# A nanobody against a Catenulispora Mrr domain protein, substitution by substitution

The starting design is a 119-residue nanobody that rests its three CDR loops on a largely helical face of its target, a type IV restriction endonuclease Mrr domain-containing protein from Catenulispora. Every structure and binding outcome here comes from computation, and none has been measured.

Target sequence: MSDALMWSPNNGSGSEATVVEVFSKWLAEQGWELTRLPAHGDYPDIDARHPDGRRLVVEAKGFTRDSSTDLDAGYGQLLRRMKGEPATTYALVVAGTVVRFAQRVPSEVRSALGISLYTVDFTGKVALVDGSPL

Starting nanobody: QVQLVESGGGLVQAGGSLRLSCAASGSIFRIVLMGWYRQAPGKQRELVATITMLGKISYADSVKGRFTISRDNAKNTVYLQMNSLKPEDTAVYYCRHYVLRGSSLGDYWGQGTQVTVSS

Structure prediction before any mutation:
């Protein structure tokens, strides 16, 4: 049932941009300060800092025609950014309709890599699938 | 294709030591996670130890202090030094490599090597 009323790339609902916007708002509500990112270059979708000294690096993926490939690319992007910086954690945030593609990487592997997995649904609700809560 | 070749298994008396090696060959761009798993007869496969590309190491509680995982990135090889072996360590040990190839992830497993610890 839930997927029949879910996001579509044709109406902007469930797009990566929408996932970024929803998750960014949710982070701000949790006390995170979002870093202003340049318009071009190899930057994460979200780079946030918390007053307690933590940094969060996020790749976001929305619903697309080729979500399987896009989710693998999301992991690749996170992995390339992992440089061992102190107090830095990593998350993949996805539209709920594509979470199964993110779960092709087993939860034990995400845990070993320090990657938390979140979903955003069409109502704007953020849910932790697995990993460390913020 | 990526191929994993394990070596170093065998029969050893309780209290003894073995060193397992797992070398990866083929088209590899970046190894993200290397690990050892084991499966005893009638049991589910379980994690023994992992090491990530950034050097983060994790062990199962049952082997902490006795087993040591290490790697040689130049040879795409992971090792498991097993000391103070117990009969309950008897299992087939499997090497696993999680590999980043371009923007795709691949999950590769070795064929397994038998470790038998006699009392």
């Amino acid at each position: 049932m839930s997927d029949a009323l879910m996001w579509s790339p044709n109406n902007g609902s469930g797009s990566e941009a929408t996932v970024v916007e929803v998750f960014s708002k949710w982070l701000a509500e949790q006390g995170w300060e979002l870093t202003r990112l340049p318009a071009h270059g190899d930057y994460p979708d979200i780079d946030a800092r918390h007053p307690d000294g933590r940094r969060l690096v996020v790749e976001a993926k929305g619903f697309t025609r080729d979500s399987s490939t896009d989710l693998d690319a999301g992991y690749g992007q996170l992995l390339r950014r992992m440089k061992g910086e102190p107090a830095t954690t990593y998350a993949l945030v996805v539209a709920g309709t594509v979470v199964r593609f993110a779960q092709r990487v087993p939860s034990e592997v995400r845990s070993a890599l320090g990657i938390s997995l979140y979903t955003v649904d069409f109502t704007g609700k953020v849910a932790l699938v697995d990993g460390s809560p913020l | 294709q990526v191929q994993l070749v394990e070596s170093g298994g065998g029969l050893v008396q309780a209290g003894g030591s073995l060193r397992l090696s797992c070398a990866a060959s083929g088209s590899i761009f970046r190894i993200v996670l290397m690990g050892w798993y084991r499966q005893a007869p009638g049991k589910q496969r379980e994690l023994v130890a992992t090491i990530t590309m950034l050097g983060k190491i994790s062990y199962a509680d049952s082997v902490k202090g006795r087993f040591t995982i290490s790697r040689d990135n130049a040879k795409n090889t992971v090792y498991l030094q097993m000391n103070s072996l117990k009969p309950e360590d008897t299992a087939v040990y499997y090497c696993r490599h999680y590999v980043l190839r371009g923007s795709s992830l691949g999950d590769y497993w070795g064929q397994g090597t038998q470790v038998t610890v006699s009392s």

Numbering runs sequentially along each chain and follows no antibody scheme. In CDR1, Val32 lies against target Leu79 and Leu113. In CDR2, Thr52 meets target Ala112 and Leu113, Met53 covers target Leu79 and Met82, and Leu54 reaches target Gly84. CDR3 sets Tyr98 against target Val105 and Val109, Leu100 over target Gly76, and Leu105 beside target Tyr75 and Leu79, while its Arg96 forms a salt bridge with target Glu108.

Each step modifies the parent sequence, meaning the best design so far, and is judged against it.

## Step 1: Arg30 to Ser and Val32 to Asn

The variant with Arg30 to Ser and Val32 to Asn is predicted to be a far weaker binder than its parent. It cannot be placed reliably on the target. Binder Arg30 has no stable partner to lose, so suspicion falls on the polar amide replacing valine beside target Leu79 and Leu113, though the two effects cannot be separated.

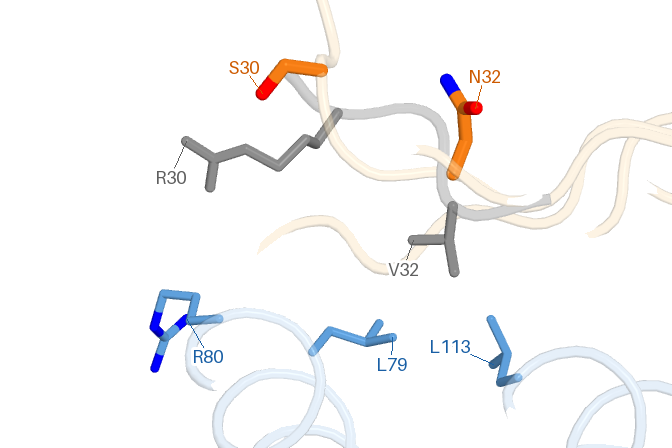
Val32 to Asn and Arg30 to Ser, with old side chains in gray, new ones in orange, and target Leu79, Arg80 and Leu113 in blue. Here and below, any dashes link polar atoms that lie close in one sampled model; some don't hold up in repeat predictions, and the text doesn't count them.

## Step 2: Val32 to Phe

Taken on its own, Val32 to Phe appears to disfavor binding in the model, and no convincing complex emerges. Phenylalanine keeps the position hydrophobic, so the likely difficulty is fitting a ring where a compact valine meets target Leu79 and Leu113.

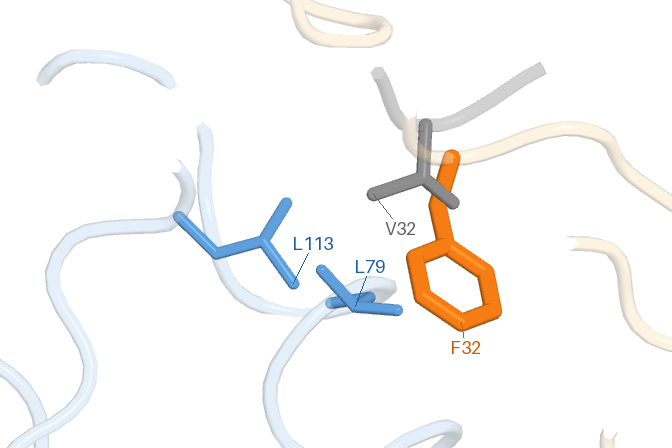
Val32 to Phe, with target Leu79 and Leu113.

## Step 3: Leu105 to His

Against the target, the Leu105 to His variant is predicted to perform worse than the parent sequence. The nanobody shifts, and the histidine lies against target Arg104 instead of Tyr75 and Leu79. Binder Leu100 slides from target Gly76 to Tyr75, and binder Met53 leaves target Met82. The leucine probably holds the interface in register in a way the more polar imidazole cannot.

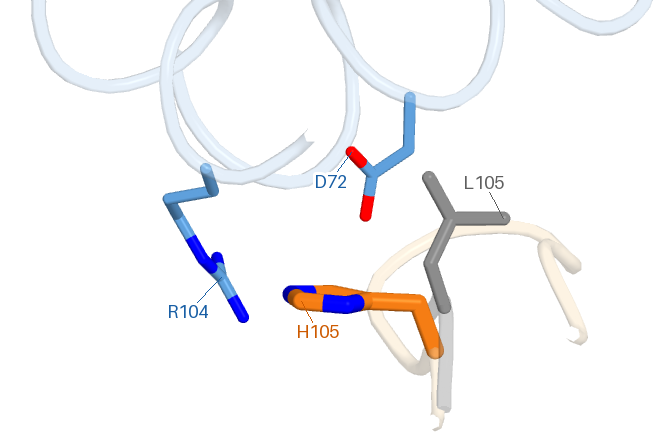
Leu105 to His, with the old binder overlaid on the new pose beside target Asp72 and Arg104.

## Step 4: Thr52 to Leu, Tyr98 to Leu and Ser103 to His

If the binder takes Thr52 to Leu, Tyr98 to Leu and Ser103 to His, its complex is expected to form far less readily. The variant's placement is uncertain. Removing the aromatic ring from target Val105 and Val109 is a plausible cost, but so is the added bulk at the other two positions.

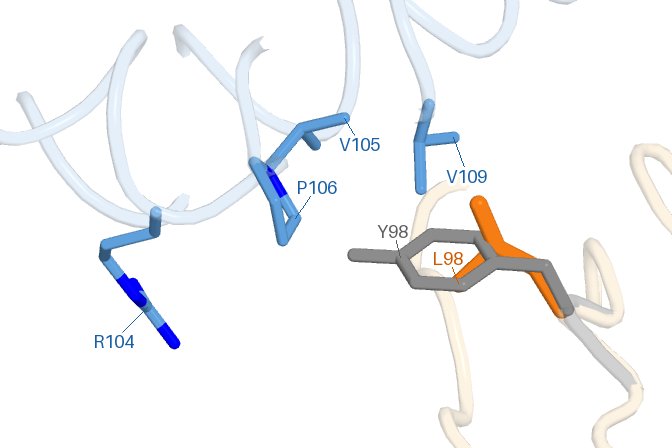
Tyr98 to Leu, overlaid on the parent's pose, with target Arg104, Val105, Pro106 and Val109.

## Step 5: Met53 to Phe

Swapping Met53 to Phe leaves the nanobody a stronger predicted binder, and this becomes the parent sequence. Where methionine spans target Leu79 and Met82, the ring concentrates on Met82. Binder Leu33 picks up target Val109, while binder Thr52 and Tyr98 ease away from target Ala112 and Val105, respectively. Aromatic rings pair well with methionine's polarizable sulfur, which may explain the gain.

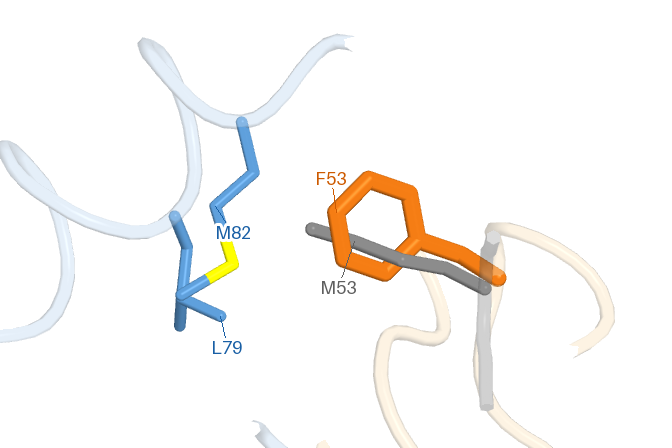
Met53 to Phe, with target Leu79 and Met82.

## Step 6: Phe53 to Leu

Phe53 to Leu weakens computed affinity for the target. The leucine gives up target Met82 and only grazes Leu79, suggesting that this position needs reach and a broad face as well as hydrophobicity.

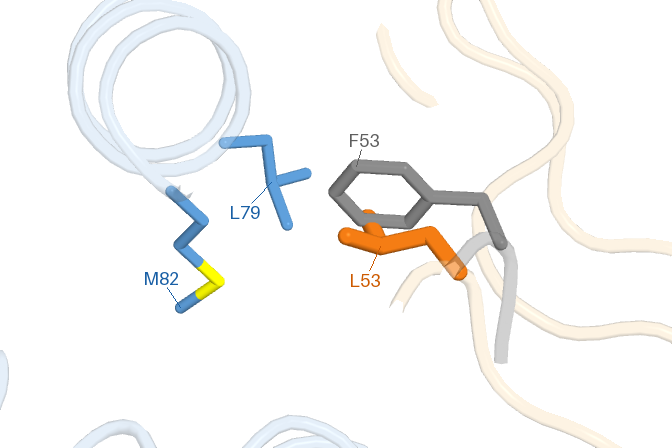
Phe53 to Leu, with target Leu79 and Met82.

## Step 7: Arg30 to Met and Phe53 to Val

With Arg30 to Met and Phe53 to Val, the variant is modelled as a much weaker binder than its parent. Binder position 30 is peripheral with either side chain, whereas the valine loses target Met82 and merely brushes Leu113. Binder Leu33 also leaves target Val109, and new contacts with target Pro106, Ala112 and Leu113 do not compensate. Given step 6, the missing ring is the likelier cause.

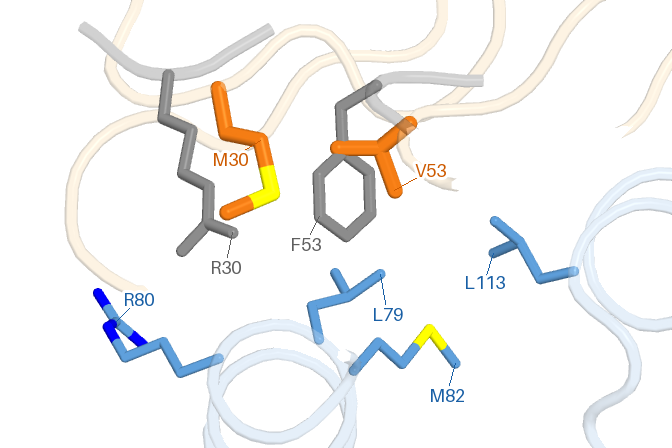
Arg30 to Met and Phe53 to Val, with target Leu79, Arg80, Met82 and Leu113.

## Step 8: Thr52 to Arg and Leu100 to Phe

Taken together, Thr52 to Arg and Leu100 to Phe appear to disfavor modelled binding strongly, leaving no dependable structure. In the parent, Thr52 skims target Ala112 and Leu113, a poor setting for a long charged side chain, and Leu100 fits against target Gly76 and Arg80, where a ring may be awkward. Either substitution could be responsible.

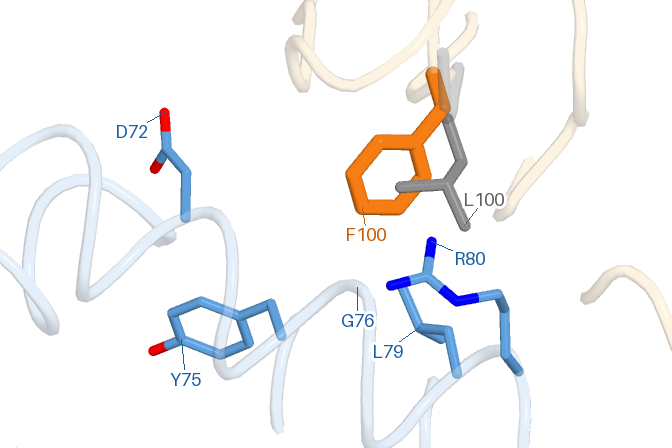
Leu100 to Phe, overlaid on the parent's pose, with target Asp72, Tyr75, Gly76, Leu79 and Arg80.

## Step 9: Arg96 to Asn and Ser104 to Leu

The variant carrying Arg96 to Asn and Ser104 to Leu is predicted to perform better than the parent sequence, and both substitutions are carried forward. The salt bridge to target Glu108 disappears, and the asparagine finds no lasting partner. The leucine, unlike the serine, rests on target Asp72 and Ala73.

Binder Leu54 gains target Lys83 and binder Leu100 gains target Leu79, while binder Leu33 loses target Val109 and binder Gly102 loses a backbone hydrogen bond to target Arg80. Wider coverage of the helix plausibly drives the improvement, though neither substitution is tested alone. The salt bridge is evidently dispensable in this combination.

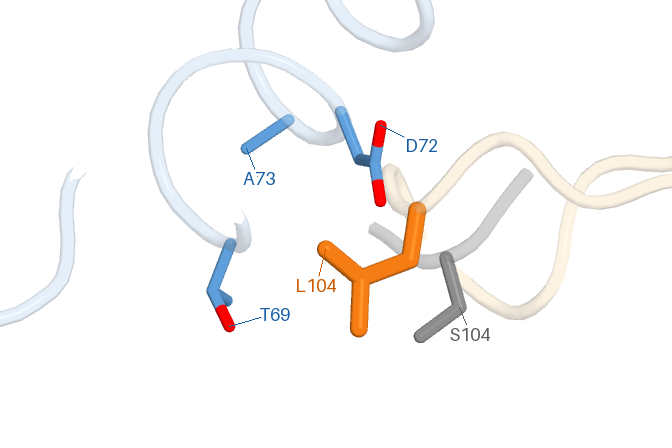
Ser104 to Leu, with target Thr69, Asp72 and Ala73.

## Step 10: Leu33 to Lys and Gly102 to Val

With Leu33 to Lys and Gly102 to Val, the complex is expected to form much less readily, and its geometry is unresolved. Binder Leu33 by now lies against target Ala112 and Leu113, where lysine would bring charge onto a nonpolar patch. Binder Gly102 only skirts target Arg80, but valine could restrict the loop's backbone.

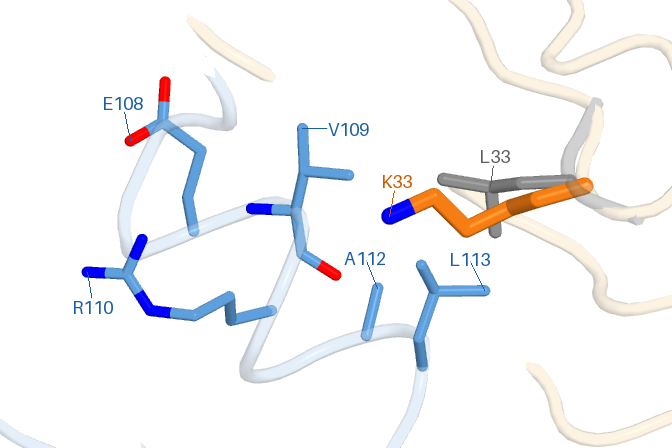
Leu33 to Lys, overlaid on the parent's pose, with target Glu108, Val109, Arg110, Ala112 and Leu113.

## Step 11: Leu105 to Ile

Changing Leu105 to Ile leaves a far weaker predicted binder. Isoleucine still meets target Tyr75 and Leu79, but the leucine's main-chain hydrogen bond to the backbone of target Asp72 is gone. Binder Leu33 and Gly102 recover the contacts lost in step 9, and binder Leu54 releases target Lys83. Branching next to the backbone may disturb the loop, although the contacts hardly explain so large a drop.

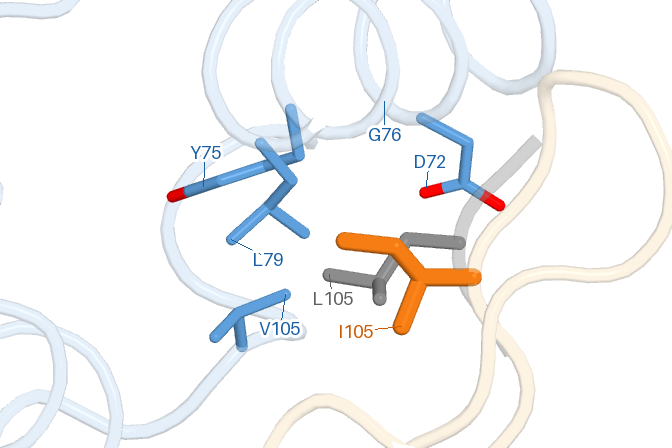
Leu105 to Ile, with target Asp72, Tyr75, Gly76, Leu79 and Val105.

## Step 12: Tyr98 to Gln and Gly102 to Asp

Tyr98 to Gln with Gly102 to Asp sharply weakens computed affinity, and no trustworthy pose results. Glutamine would be a poor replacement for the ring against target Val109, and aspartate may cost the loop flexibility it needs. Any attraction to nearby target Arg80 is apparently insufficient.

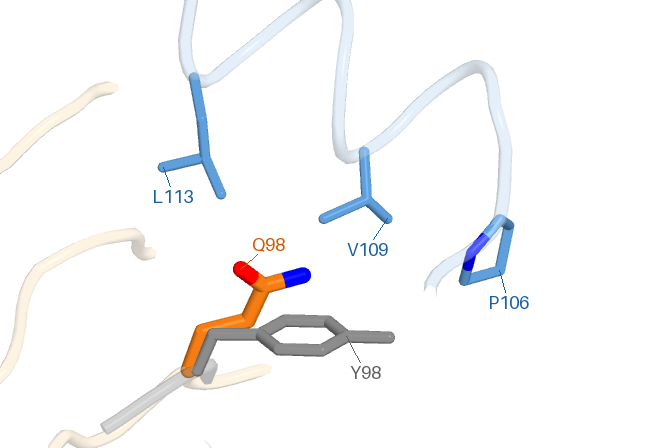
Tyr98 to Gln, overlaid on the parent's pose, with target Pro106, Val109 and Leu113.

## Step 13: Leu100 to Trp

As a variant of the parent sequence, Leu100 to Trp is a far weaker binder in the prediction. Tryptophan keeps the leucine's partners, target Gly76 and Leu79. However, binder Leu104 loses target Ala73 and the binder's framework Leu47 loses target Glu108, even as binder Leu33 gains target Val109. Glycine leaves only a shallow hollow on a helix, and the indole may prop the surfaces apart.

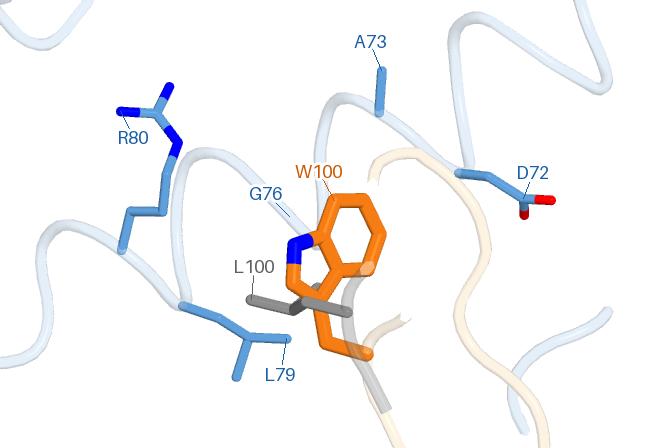
Leu100 to Trp, with target Asp72, Ala73, Gly76, Leu79 and Arg80.

## Step 14: Arg30 to Lys, Leu104 to Gln and Leu105 to Asn

As a set, Arg30 to Lys, Leu104 to Gln and Leu105 to Asn appear to disfavor predicted binding heavily. The model settles on no clear arrangement. Lysine retains the positive charge near target Arg80, so the likelier damage comes from replacing the leucines that cover target Asp72, Ala73, Tyr75 and Leu79 with polar amides.

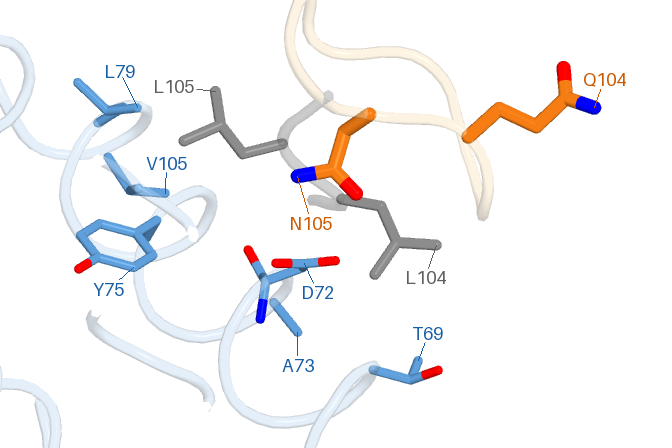
Leu105 to Asn and Leu104 to Gln, overlaid on the parent's pose, with target Thr69, Asp72, Ala73, Tyr75, Leu79 and Val105.

## Step 15: Leu33 to Asn, Tyr98 to Met and Leu104 to Lys

The variant combining Leu33 to Asn, Tyr98 to Met and Leu104 to Lys is computed to perform far worse than its parent. It has no well-defined pose. Nonpolar contacts with target Ala112 and Leu113, Val109, and Ala73 are all put at risk together, so no single substitution can take the blame.

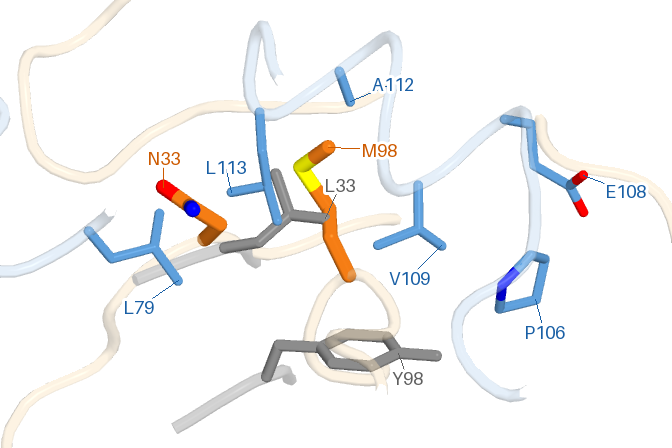
Leu33 to Asn and Tyr98 to Met, overlaid on the parent's pose, with target Leu79, Pro106, Glu108, Val109, Ala112 and Leu113.

## Step 16: Leu100 to Trp and Leu105 to Ser

If the binder undergoes Leu100 to Trp and Leu105 to Ser, its complex is predicted to form far less readily. The tryptophan is already costly alone, and a smaller residue nearby does not rescue it. The pose now becomes uncertain too, perhaps because serine cannot cover target Tyr75 and Leu79.

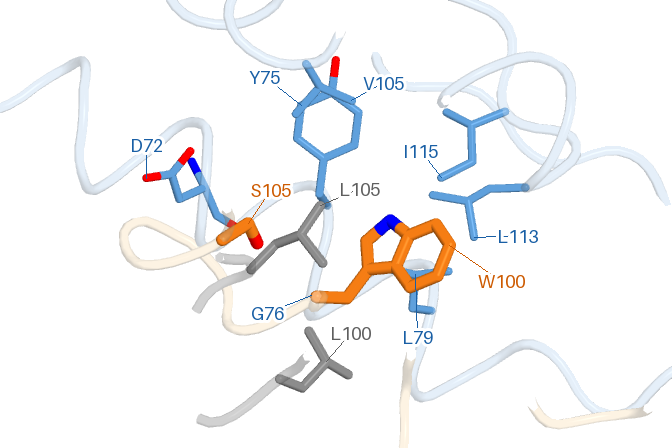
Leu100 to Trp and Leu105 to Ser, overlaid on the parent's pose, with target residues including Tyr75, Gly76 and Leu79.

## Step 17: Thr52 to Ser, Ser58 to Asn and Ser103 to Asp

Swapping in Thr52 to Ser, Ser58 to Asn and Ser103 to Asp leaves a stronger predicted binder, and all three are kept. Binder Ser103 makes only glancing contact with the helix, whereas the aspartate rests on target Ala73, forms a main-chain hydrogen bond with the backbone of target Gly76, and makes a salt bridge with target Arg80.

Binder Ser52, like the threonine, just brushes target Ala112, as Asn58 now does. Binder Val32 and Phe53 gain target Leu113 and Leu79, respectively, and binder Leu54 loses target Lys83. The aspartate offers the most direct explanation, but its contribution is not isolated.

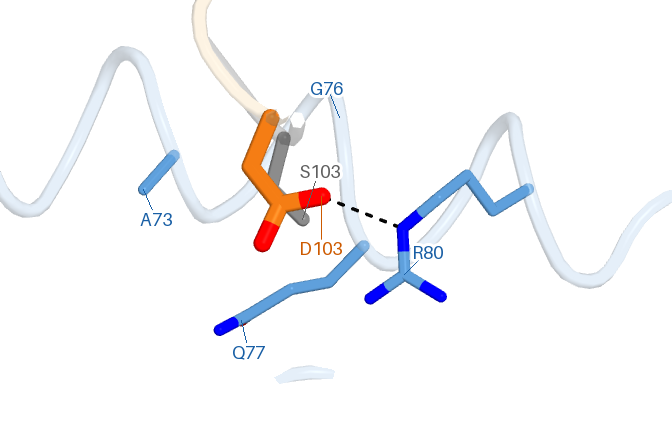
Ser103 to Asp, with target Ala73, Gly76, Gln77 and Arg80.

## The resulting design

The step 17 variant is the best overall, with a confidently modelled interface and far better predicted binding than the start. It carries Thr52 to Ser, Met53 to Phe, Ser58 to Asn, Arg96 to Asn, Ser103 to Asp and Ser104 to Leu.

Final nanobody: QVQLVESGGGLVQAGGSLRLSCAASGSIFRIVLMGWYRQAPGKQRELVATISFLGKINYADSVKGRFTISRDNAKNTVYLQMNSLKPEDTAVYYCNHYVLRGDLLGDYWGQGTQVTVSS

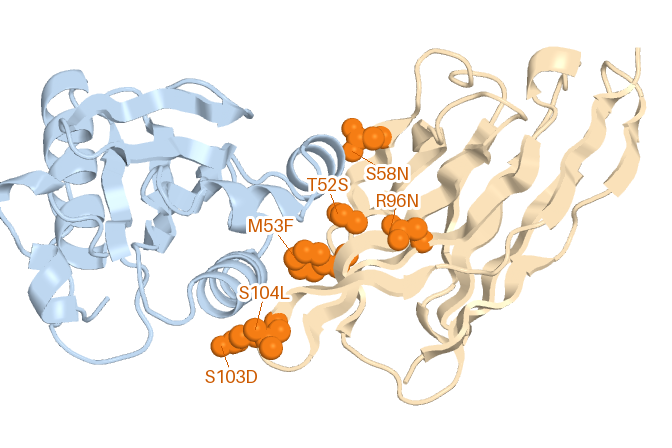
The whole final complex, with the target in pale blue, the binder in pale orange, and side chains that differ from the start as orange spheres.

## What this target wants from a binder

The predictions favor a closely fitted hydrophobic surface along the target helix from Asp72 to Arg80. Binder leucines 100, 104 and 105 provide it, and shape matters: tryptophan at 100 and even isoleucine at 105 are strongly disfavored. Beside them, the best design pairs binder Asp103 with target Arg80, while doing without the original salt bridge to target Glu108.

At binder position 53, an aromatic ring against target Met82 is preferred to the aliphatic side chains tried. The target's Val109, Ala112 and Leu113 patch is served by a compact Val32, nonpolar Leu33 and aromatic Tyr98 on the binder, although the evidence for the last two, and for keeping Gly102, comes only from combined substitutions.

The predictions argue against putting polar or charged groups at these hydrophobic positions, adding bulk at binder positions 32 and 100, or removing the ring at 53.